# Reshaping a nanobody against a peptidylprolyl isomerase

Our target was a peptidylprolyl isomerase from the FCB group of bacteria, possibly a single domain of it: MRAAHIVVDNEALAEVLLTKAKAGADFSLLARTHSKDPSGSDGGDLGPFKPGDLIPAFEQLVQSLAPGDVGGALKTPRGFHVIKRIY

The starting nanobody, numbered sequentially along its chain: QVQLQESGGGLVQAGGSLRLSCAASGRTVSRIAMGWFRQAPGKEREFVATIDSSGDDTYYTDSVKGRFTISRDNAKNTVYLQMNSLKPDDTAVYYCAATRHSSAIFLAPKFYPYWGQGTQVTVSS

Predicted complex (target, then binder):
């Protein structure tokens, strides 16, 4: 699997970004603009991963998405993750 | 860019405790997640624990839950692993590692481009 994420510390912003991304907005641009995670400068891309490479909650969300789909927001103590499944 | 140095390893009897430290230098490490991994003889390096950039979020492998605590002091650029109720199966070289990310969601070594040299922990029966 491969996924990208945007991490924000505001739930309302996460919901706005989720809505925009589901409507077809450029996920990489949203990540570069809004993400607090350092991966945001690379469009939020986490690269390829296998089961066990990430925490279960994150992987289960990605597995529930079709390739190209966006999901979340996944809440962690670090913030809110808007997640796109790349493949 | 980020340099990591572990300390605090040693020989301890089963049931004992050790506290590992990982001093980080280079870029501001307060913006990145950190982790501990371990490697027993003849085994692959395995995930132990990770902590997010702020210290508020942690994740542990099942075999250490309730016994090990990861923490960080960002003023000192240091990450700790408090290891209680140690067992012979905990014997390994323990490695401190750092991601390029802020979140404590990464369990695989490939997400950690920065590594210390390791510190030996030996638990005798």
């Amino acid at each position: 699997m491969r996924a990208a994420h945007i991490v924000v510390d505001n739930e309302a912003l996460a919901e706005v970004l989720l809505t925009k991304a589901k409507a077809g907005a450029d996920f990489s641009l949203l990540a570069r603009t809004h993400s607090k995670d350092p991966s945001g400068s690379d469009g939020g891309d986490l690269g390829p991963f296998k089961p066990g490479d990430l925490i279960p909650a994150f992987e289960q969300l990605v597995q529930s998405l079709a390739p190209g789909d966006v999901g979340g927001a996944l809440k962690t103590p670090r913030g809110f993750h808007v997640i796109k499944r790349i493949y | 860019q980020v340099q990591l140095q572990e300390s605090g390893g040693g020989l301890v009897q089963a049931g004992g405790s050790l506290r590992l430290s990982c001093a980080a230098s280079g870029r501001t490490v307060s913006r990145i997640a950190m982790g501990w991994f371990r490697q027993a003889p003849g085994k692959e390096r395995e995930f132990v624990a990770t902590i997010d950039s702020s210290g508020d979020d942690t994740y542990y492998t099942d075999s250490v839950k309730g016994r090990f605590t990861i923490s960080r002091d960002n003023a000192k650029n240091t990450v700790y692993l408090q290891m209680n109720s140690l067992k012979p199966d905990d014997t390994a070289v323990y490695y401190c590692a750092a991601t390029r990310h802020s979140s404590a969601i990464f369990l695989a070594p490939k997400f950690y481009p920065y590594w210390g040299q390791g510190t030996q922990v030996t638990v005798s029966s």

Nothing here was measured in a laboratory; every structure and every effect on binding is a computed prediction.

## Step 1: Leu107→Tyr

We began in the binder's CDR3 with Leu107→Tyr, a swap expected to hurt binding. Leucine had rested against Asp53, Leu54 and Ile55 in a target loop, its backbone hydrogen-bonded to that of Asp53. Tyrosine kept the bond, but its packing shifted from Asp53 toward Pro56.

Meanwhile, the binder's Tyr59 lost touch with Pro56, its Ser53 lost a hydrogen bond to the target's Arg78, and its Ile105 gained contact with Leu54. The larger ring may have crowded its neighbors. We kept the starting design.

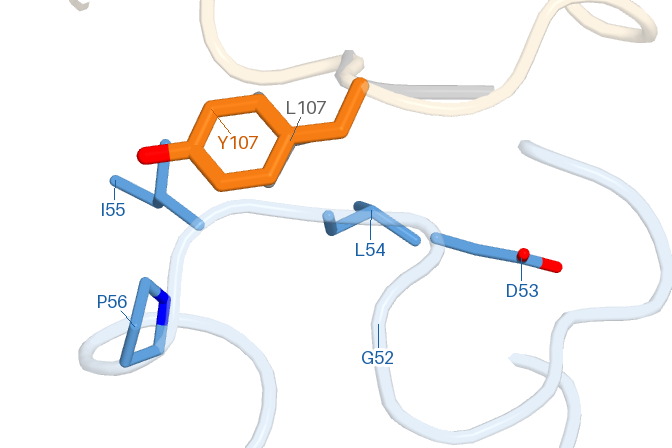
Leu107→Tyr beside target residues Gly52 to Pro56, with the old side chain in gray, the new one in orange and the target's residues in blue. Here and below, any dashes link polar atoms that lie close in one sampled model; the text goes by what most predictions agree on, which may be fewer bonds.

## Step 2: Ile105→Leu

Two positions earlier, Ile105→Leu was predicted to boost binding. Both side chains lay against the target's Ile55 and Phe58, and both residues made a backbone hydrogen bond with Ile55. The binder's Ser53 again lost its bond to Arg78, so these contacts don't explain the gain. Perhaps leucine, which branches farther from the backbone, fitted this hydrophobic patch more comfortably. This became the running best.

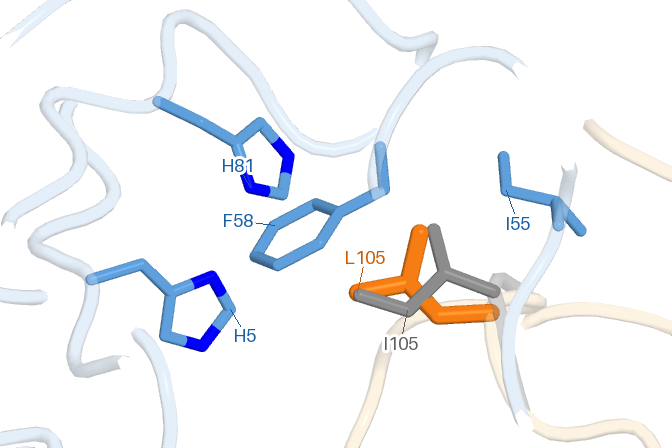
Ile105→Leu among the target's His5, Ile55, Phe58 and His81.

## Step 3: Ser54→Ile

Over in CDR2, Ser54→Ile was computed to be favorable. In the running best, this serine had hydrogen-bonded to the target's Arg78; isoleucine leaned against that arginine instead. Remember that arginine has a hydrocarbon stem beneath its charged tip. Covering some of it may have been worth more than an exposed hydrogen bond competing with water. We carried Ile54 forward alongside Leu105.

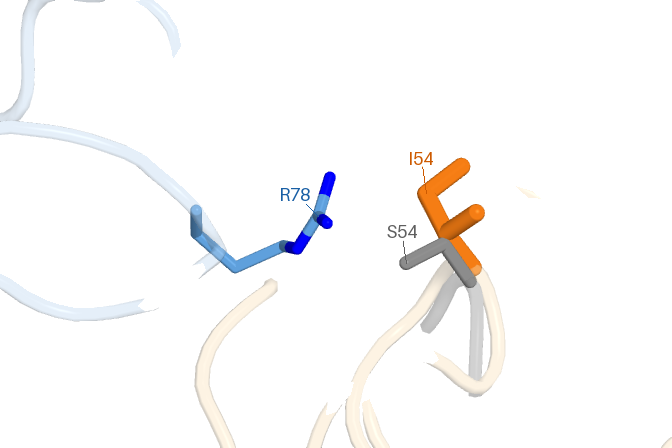
Ser54→Ile next to the target's Arg78.

## Step 4: Leu107→Ala

Back in CDR3, Leu107→Ala proved far inferior to the running best by the score. The backbone bond to the target's Asp53 survived, but all the packing against Asp53, Leu54 and Ile55 disappeared. That suggests the backbone bond was not enough, and that this loop also needed a side chain to cover it. Leucine stayed.

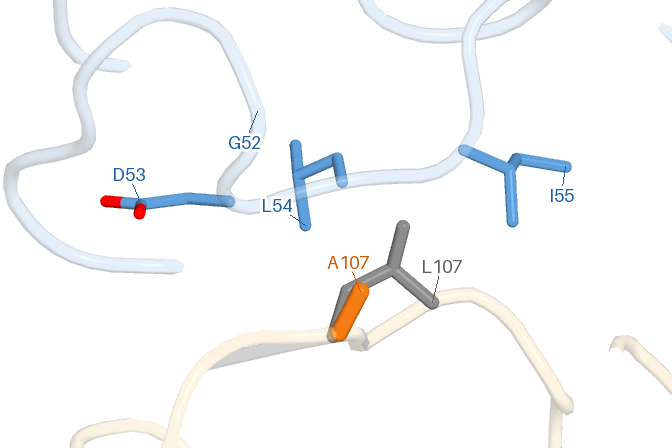
Leu107→Ala opposite the target's Gly52, Asp53, Leu54 and Ile55.

## Step 5: Arg31→Leu, Ser102→Glu and Leu105→Gln

Together, Arg31→Leu, Ser102→Glu and Leu105→Gln were predicted to diminish binding sharply. Arg31, in CDR1, had only grazed the target's Lys36 and Pro38, and leucine found no lasting partner. Glu102 gave up serine's hydrogen bonds to Asp37 for a salt bridge with Lys36 and contact with Arg78, which the binder's Ser103 now also met.

Gln105 kept leucine's contacts, but set a polar amide against Ile55 and Phe58. That mismatch could have been costly, as could an acid near Asp37; we cannot separate them. All three swaps were dropped.

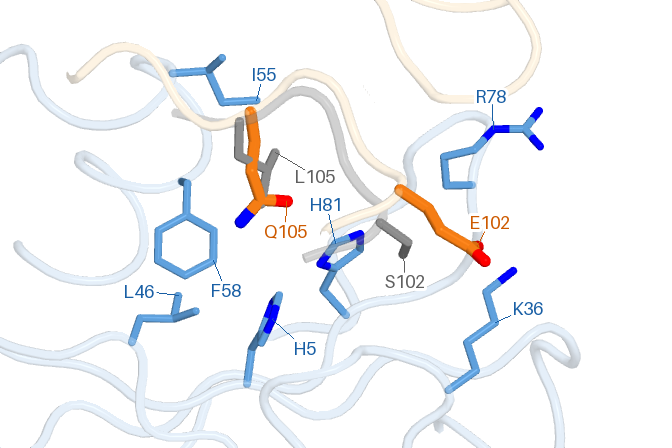
Leu105→Gln and Ser102→Glu, with target residues including Lys36, Ile55, Phe58 and Arg78.

## Step 6: Arg31→Ser

Taken alone, Arg31→Ser left predicted binding about the same. Serine lost arginine's faint contact with the target's Lys36 and still brushed Pro38. Removing a long, charged side chain to so little effect suggests that this position sat at the fringe of the interface. The running best stood.

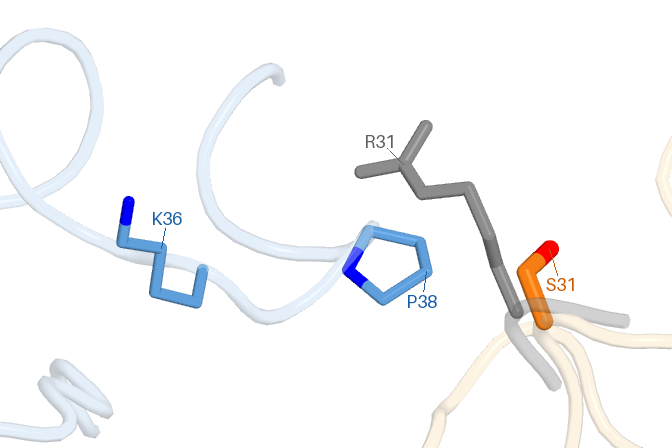
Arg31→Ser near the target's Lys36 and Pro38.

## Step 7: Arg31→Lys

At the same position, Arg31→Lys was computed to be essentially neutral. Lysine preserved the positive charge and, like serine, only skimmed the target's Pro38. Neither charge nor length seemed to matter much here, and we retained arginine.

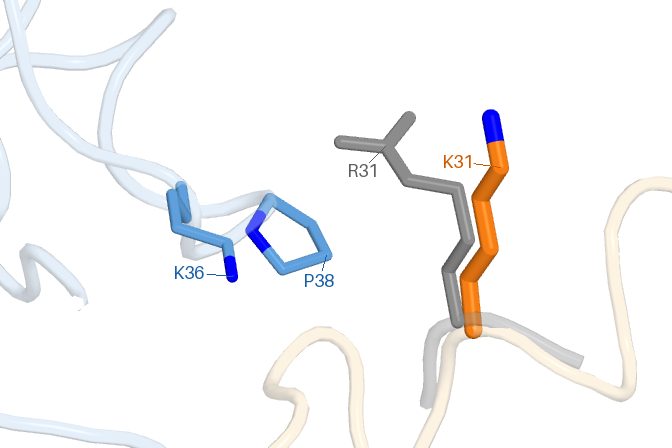
Arg31→Lys near the target's Lys36 and Pro38.

## Step 8: Ser53→Pro

In the binder's CDR2, Ser53→Pro was expected to hurt badly. Neither residue made more than glancing contact with the target's Arg78, so look at the neighbors. The binder's Ile54 came away from Arg78, and its Asp56 lost a salt bridge to that same arginine. Proline restricts the backbone and lacks an amide hydrogen, so it probably bent the loop that presented them. Serine remained.

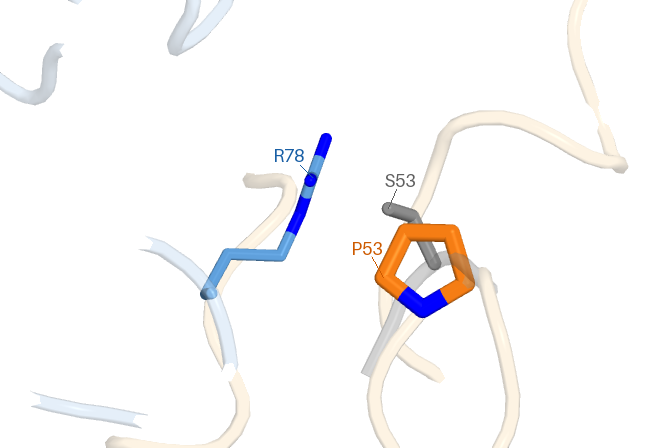
Ser53→Pro beside the target's Arg78.

## Step 9: Ser53→Thr, Leu105→Arg and Phe111→Leu

The combination of Ser53→Thr, Leu105→Arg and Phe111→Leu was computed to be strongly unfavorable. The complex could not be modeled reliably, so we have only the old contacts to go on. Ser53 had been marginal, Leu105 had met the target's Ile55 and Phe58, and Phe111 had covered Phe49, Asp53 and Leu54. A charge on the hydrophobic patch is a plausible culprit, though the other swaps may have contributed. We kept none.

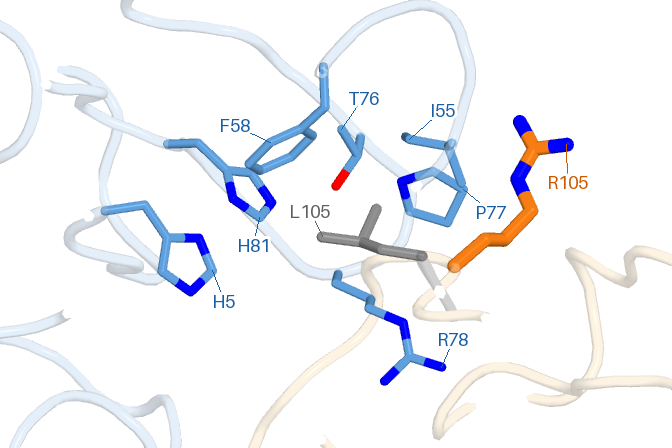
Leu105→Arg, with target residues including Ile55, Phe58, Arg78 and His81.

## Step 10: Phe111→Tyr

Adding a hydroxyl through Phe111→Tyr was predicted to diminish binding. This CDR3 ring still lay on the target's Asp53 and Leu54, but no longer reached Phe49. The hydroxyl gained no hydrogen bond to the target and may have nudged the ring out of place. Phenylalanine stayed.

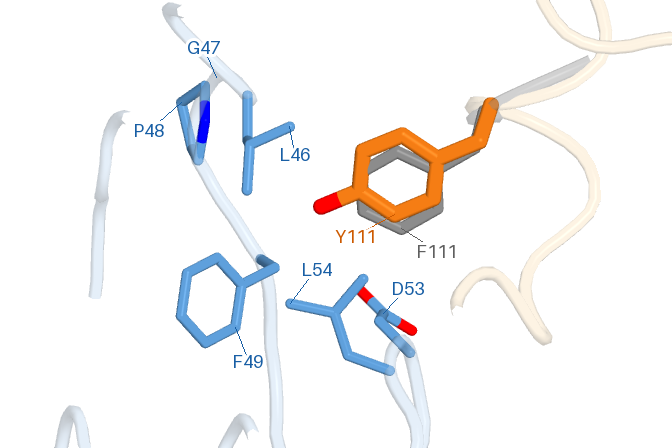
Phe111→Tyr, with target residues including Phe49, Asp53 and Leu54.

## Step 11: Leu107→Val

By the score, Leu107→Val was inferior to the running best. Valine held the backbone bond and the contact with the target's Ile55, but no longer packed against Asp53 or Leu54. Elsewhere, the binder's Asp56 picked up contact with Pro77.

Now compare the single swaps at 107. Alanine covered none of the loop, valine covered part, and tyrosine shifted along it. Leucine apparently had the size and shape to span it, and we kept it.

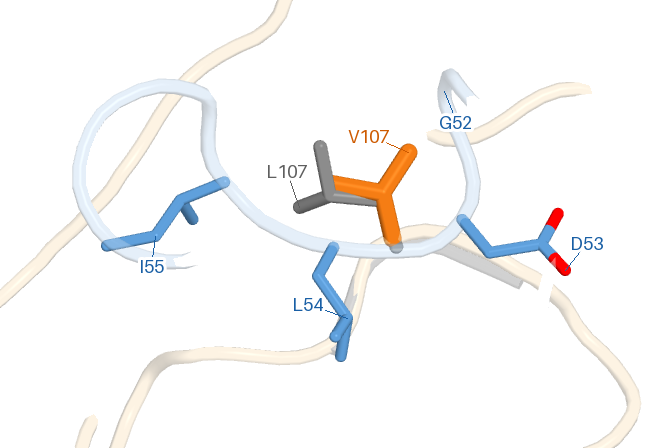
Leu107→Val opposite the target's Gly52, Asp53, Leu54 and Ile55.

## Step 12: Ser102→Lys

With Ser102→Lys in CDR3, predicted binding hardly moved. Lysine retained the backbone hydrogen bond to the target's Asp37, lost serine's side-chain bond, and settled against Pro38. You might have expected a salt bridge with Asp37, but none appeared. The new packing may simply have offset the lost bond. The running best kept serine.

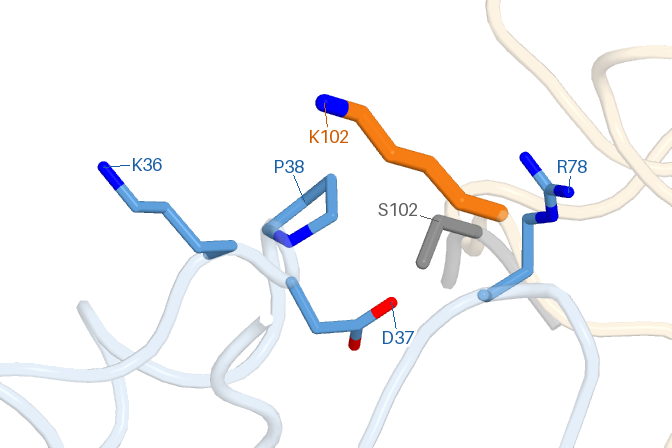
Ser102→Lys among the target's Lys36, Asp37, Pro38 and Arg78.

## Step 13: His101→Tyr, Phe106→Tyr and Ala108→Ser

Three CDR3 swaps, His101→Tyr, Phe106→Tyr and Ala108→Ser, were together expected to help. Tyr101 traded histidine's hydrogen bond to the target's Asp37 for packing against Ser39 and Leu46. Tyr106 lay on Leu46 and Leu54, just as phenylalanine had. Ser108 stayed against Asp53 and restored a backbone hydrogen bond to it, one seen in the starting design but absent from the running best.

Broader aromatic coverage of Leu46 and firmer backbone pairing are both plausible reasons, and no single swap can claim the credit. All three entered the running best.

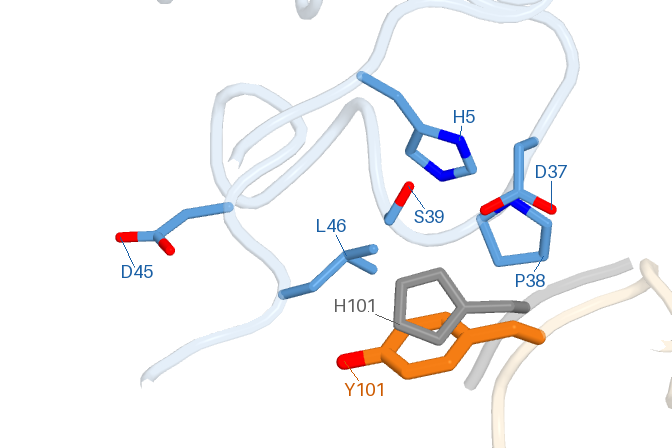
His101→Tyr, with target residues including Asp37, Ser39 and Leu46.

## Step 14: Tyr101→Phe

Removing a hydroxyl with Tyr101→Phe was computed to be unfavorable. Phenylalanine still touched the target's Ser39 but lost Leu46, suggesting that tyrosine's extra reach mattered. Notice the contrast with position 111, where the plain ring was preferred: the same hydroxyl can suit one site and disturb another. We kept Tyr101.

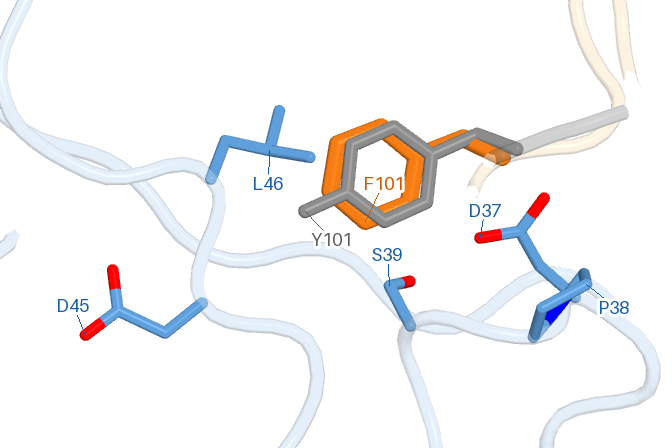
Tyr101→Phe, with target residues including Asp37, Ser39 and Leu46.

## Step 15: Ser103→Thr, Leu107→Asn and Ser108→Asn

Next came Ser103→Thr, Leu107→Asn and Ser108→Asn, a set far inferior by the score. No dependable binding geometry emerged. Ser103 had only brushed the target's Asp37, Arg78 and His81, whereas Leu107 and Ser108 had both paired with the backbone of Asp53. Given the earlier swaps at 107, losing leucine's hydrophobic cover is a reasonable suspect, though unproven here. The set was discarded.

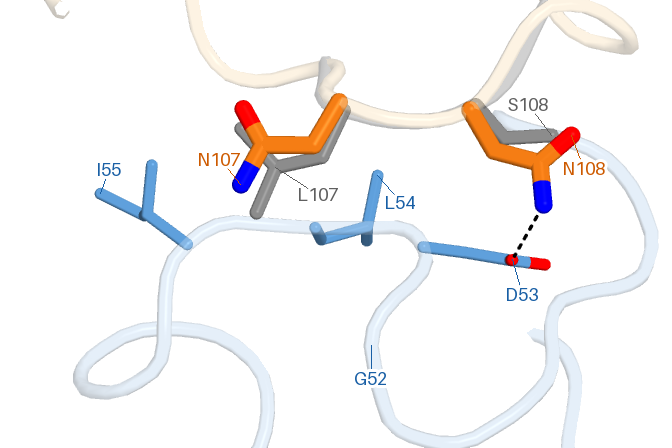
Leu107→Asn and Ser108→Asn along target residues Gly52 to Ile55.

## Step 16: Tyr59→Trp, Leu105→Gly and Phe111→Met

Combining Tyr59→Trp, Leu105→Gly and Phe111→Met was predicted to diminish binding greatly. Again, the placement was too uncertain to read new contacts. Tyr59, in CDR2, had rested on the target's Ile55 and Pro56, while the other two had flanked Leu107 along the same stretch of target. Glycine removed a whole side chain from the Ile55 and Phe58 patch, but with several supports altered at once, we cannot assign the loss. The running best stood.

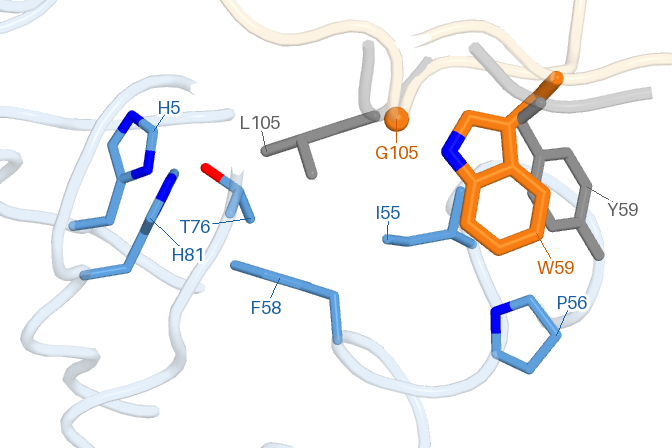
Leu105→Gly and Tyr59→Trp, with target residues including Ile55, Pro56 and Phe58.

## Step 17: Asp56→Asn, Arg100→Tyr and Leu107→Tyr

Made together, Asp56→Asn, Arg100→Tyr and Leu107→Tyr were expected to hurt substantially. Neutral Asn56 lost the salt bridge to the target's Arg78 and scarcely met Pro77. The binder's Asp52 and Ile54 let go of Arg78 too. Position 100 stayed peripheral, near Pro38, while Tyr107 again shifted toward Pro56 as the binder's Tyr59 lost it.

There were gains: Ser102 hydrogen-bonded to Arg78, Ser108 added a bond to Asp53, and Phe111 reached Phe49. These apparently could not offset the loosened CDR2 and the altered fit at 107. Nothing was carried forward.

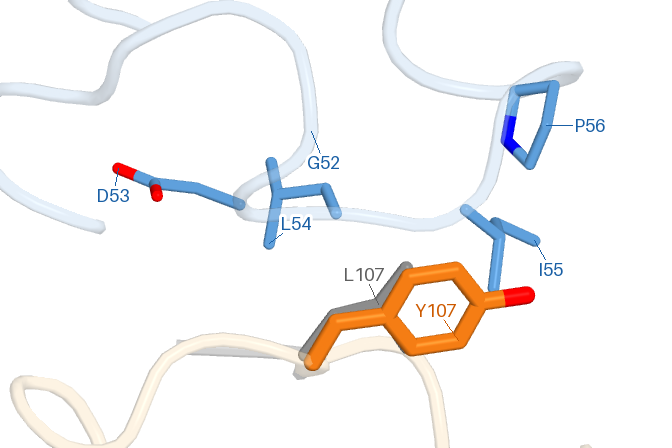
Leu107→Tyr beside target residues Gly52 to Pro56.

## Step 18: Ser103→Glu, Leu105→Glu and Leu107→Tyr

The trio of Ser103→Glu, Leu105→Glu and Leu107→Tyr was computed to be highly unfavorable. It gave no trustworthy model of the complex. Ser103 had sat near the target's acidic Asp37, and Leu105 against hydrophobic Ile55 and Phe58, both plausibly awkward places for glutamate. Tyr107 had already fared worse alone, though its share here is unknown. We dropped all three.

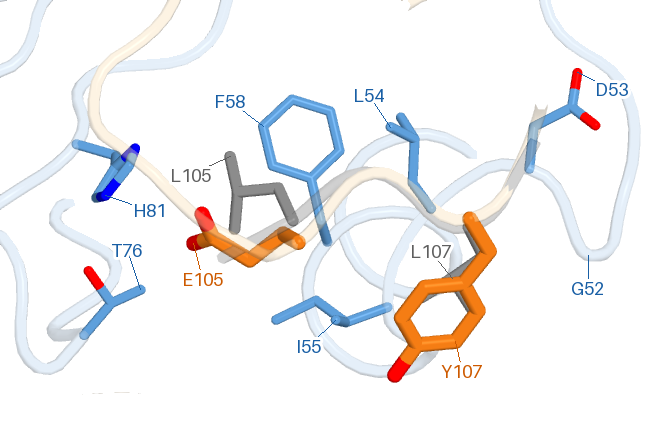
Leu105→Glu and Leu107→Tyr, with target residues including Asp53, Leu54, Ile55 and Phe58.

## What this target wants

The best design overall came from step 13 and carried Ser54→Ile, His101→Tyr, Ile105→Leu, Phe106→Tyr and Ala108→Ser. It was far superior to the start by the score, with a confidently predicted interface.

Its sequence: QVQLQESGGGLVQAGGSLRLSCAASGRTVSRIAMGWFRQAPGKEREFVATIDSIGDDTYYTDSVKGRFTISRDNAKNTVYLQMNSLKPDDTAVYYCAATRYSSALYLSPKFYPYWGQGTQVTVSS

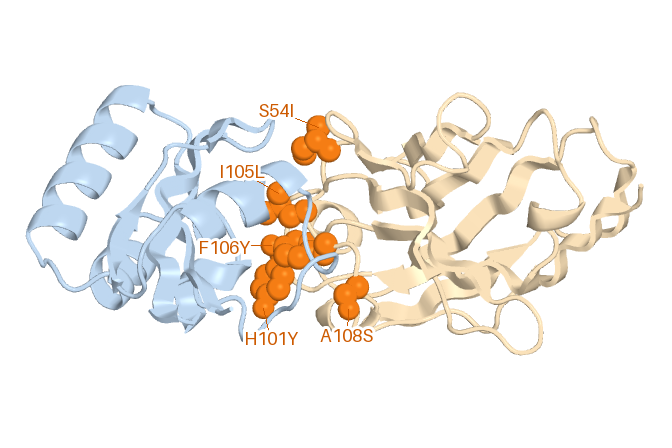
The final complex, with the target in pale blue, the binder in pale orange and side chains that differ from the start as orange spheres.

So what do the predictions favor? At the center, they favor a CDR3 that pairs its backbone with the target's Asp53 and Ile55, through binder positions 105, 107 and 108, and covers that loop with well-fitted hydrophobic side chains. Leucine was preferred at both 105 and 107, and phenylalanine at 111. Tyrosine at 101 and an aromatic ring at 106 covered the target's Leu46. The binder's Lys110, which formed a salt bridge with Asp53, was never varied.

In CDR2, the predictions favor surrounding the target's Arg78 with acids at 52 and 56 and isoleucine at 54, while Tyr59 rests on Ile55 and Pro56. Elsewhere there was some freedom: binder position 31 tolerated serine or lysine, and 102 tolerated lysine.

They argue against shrinking or enlarging Leu107, adding a hydroxyl at 111, removing the one at 101, or putting proline at 53. Polar, charged or missing side chains at 105 also look risky, although that evidence came only from combined swaps.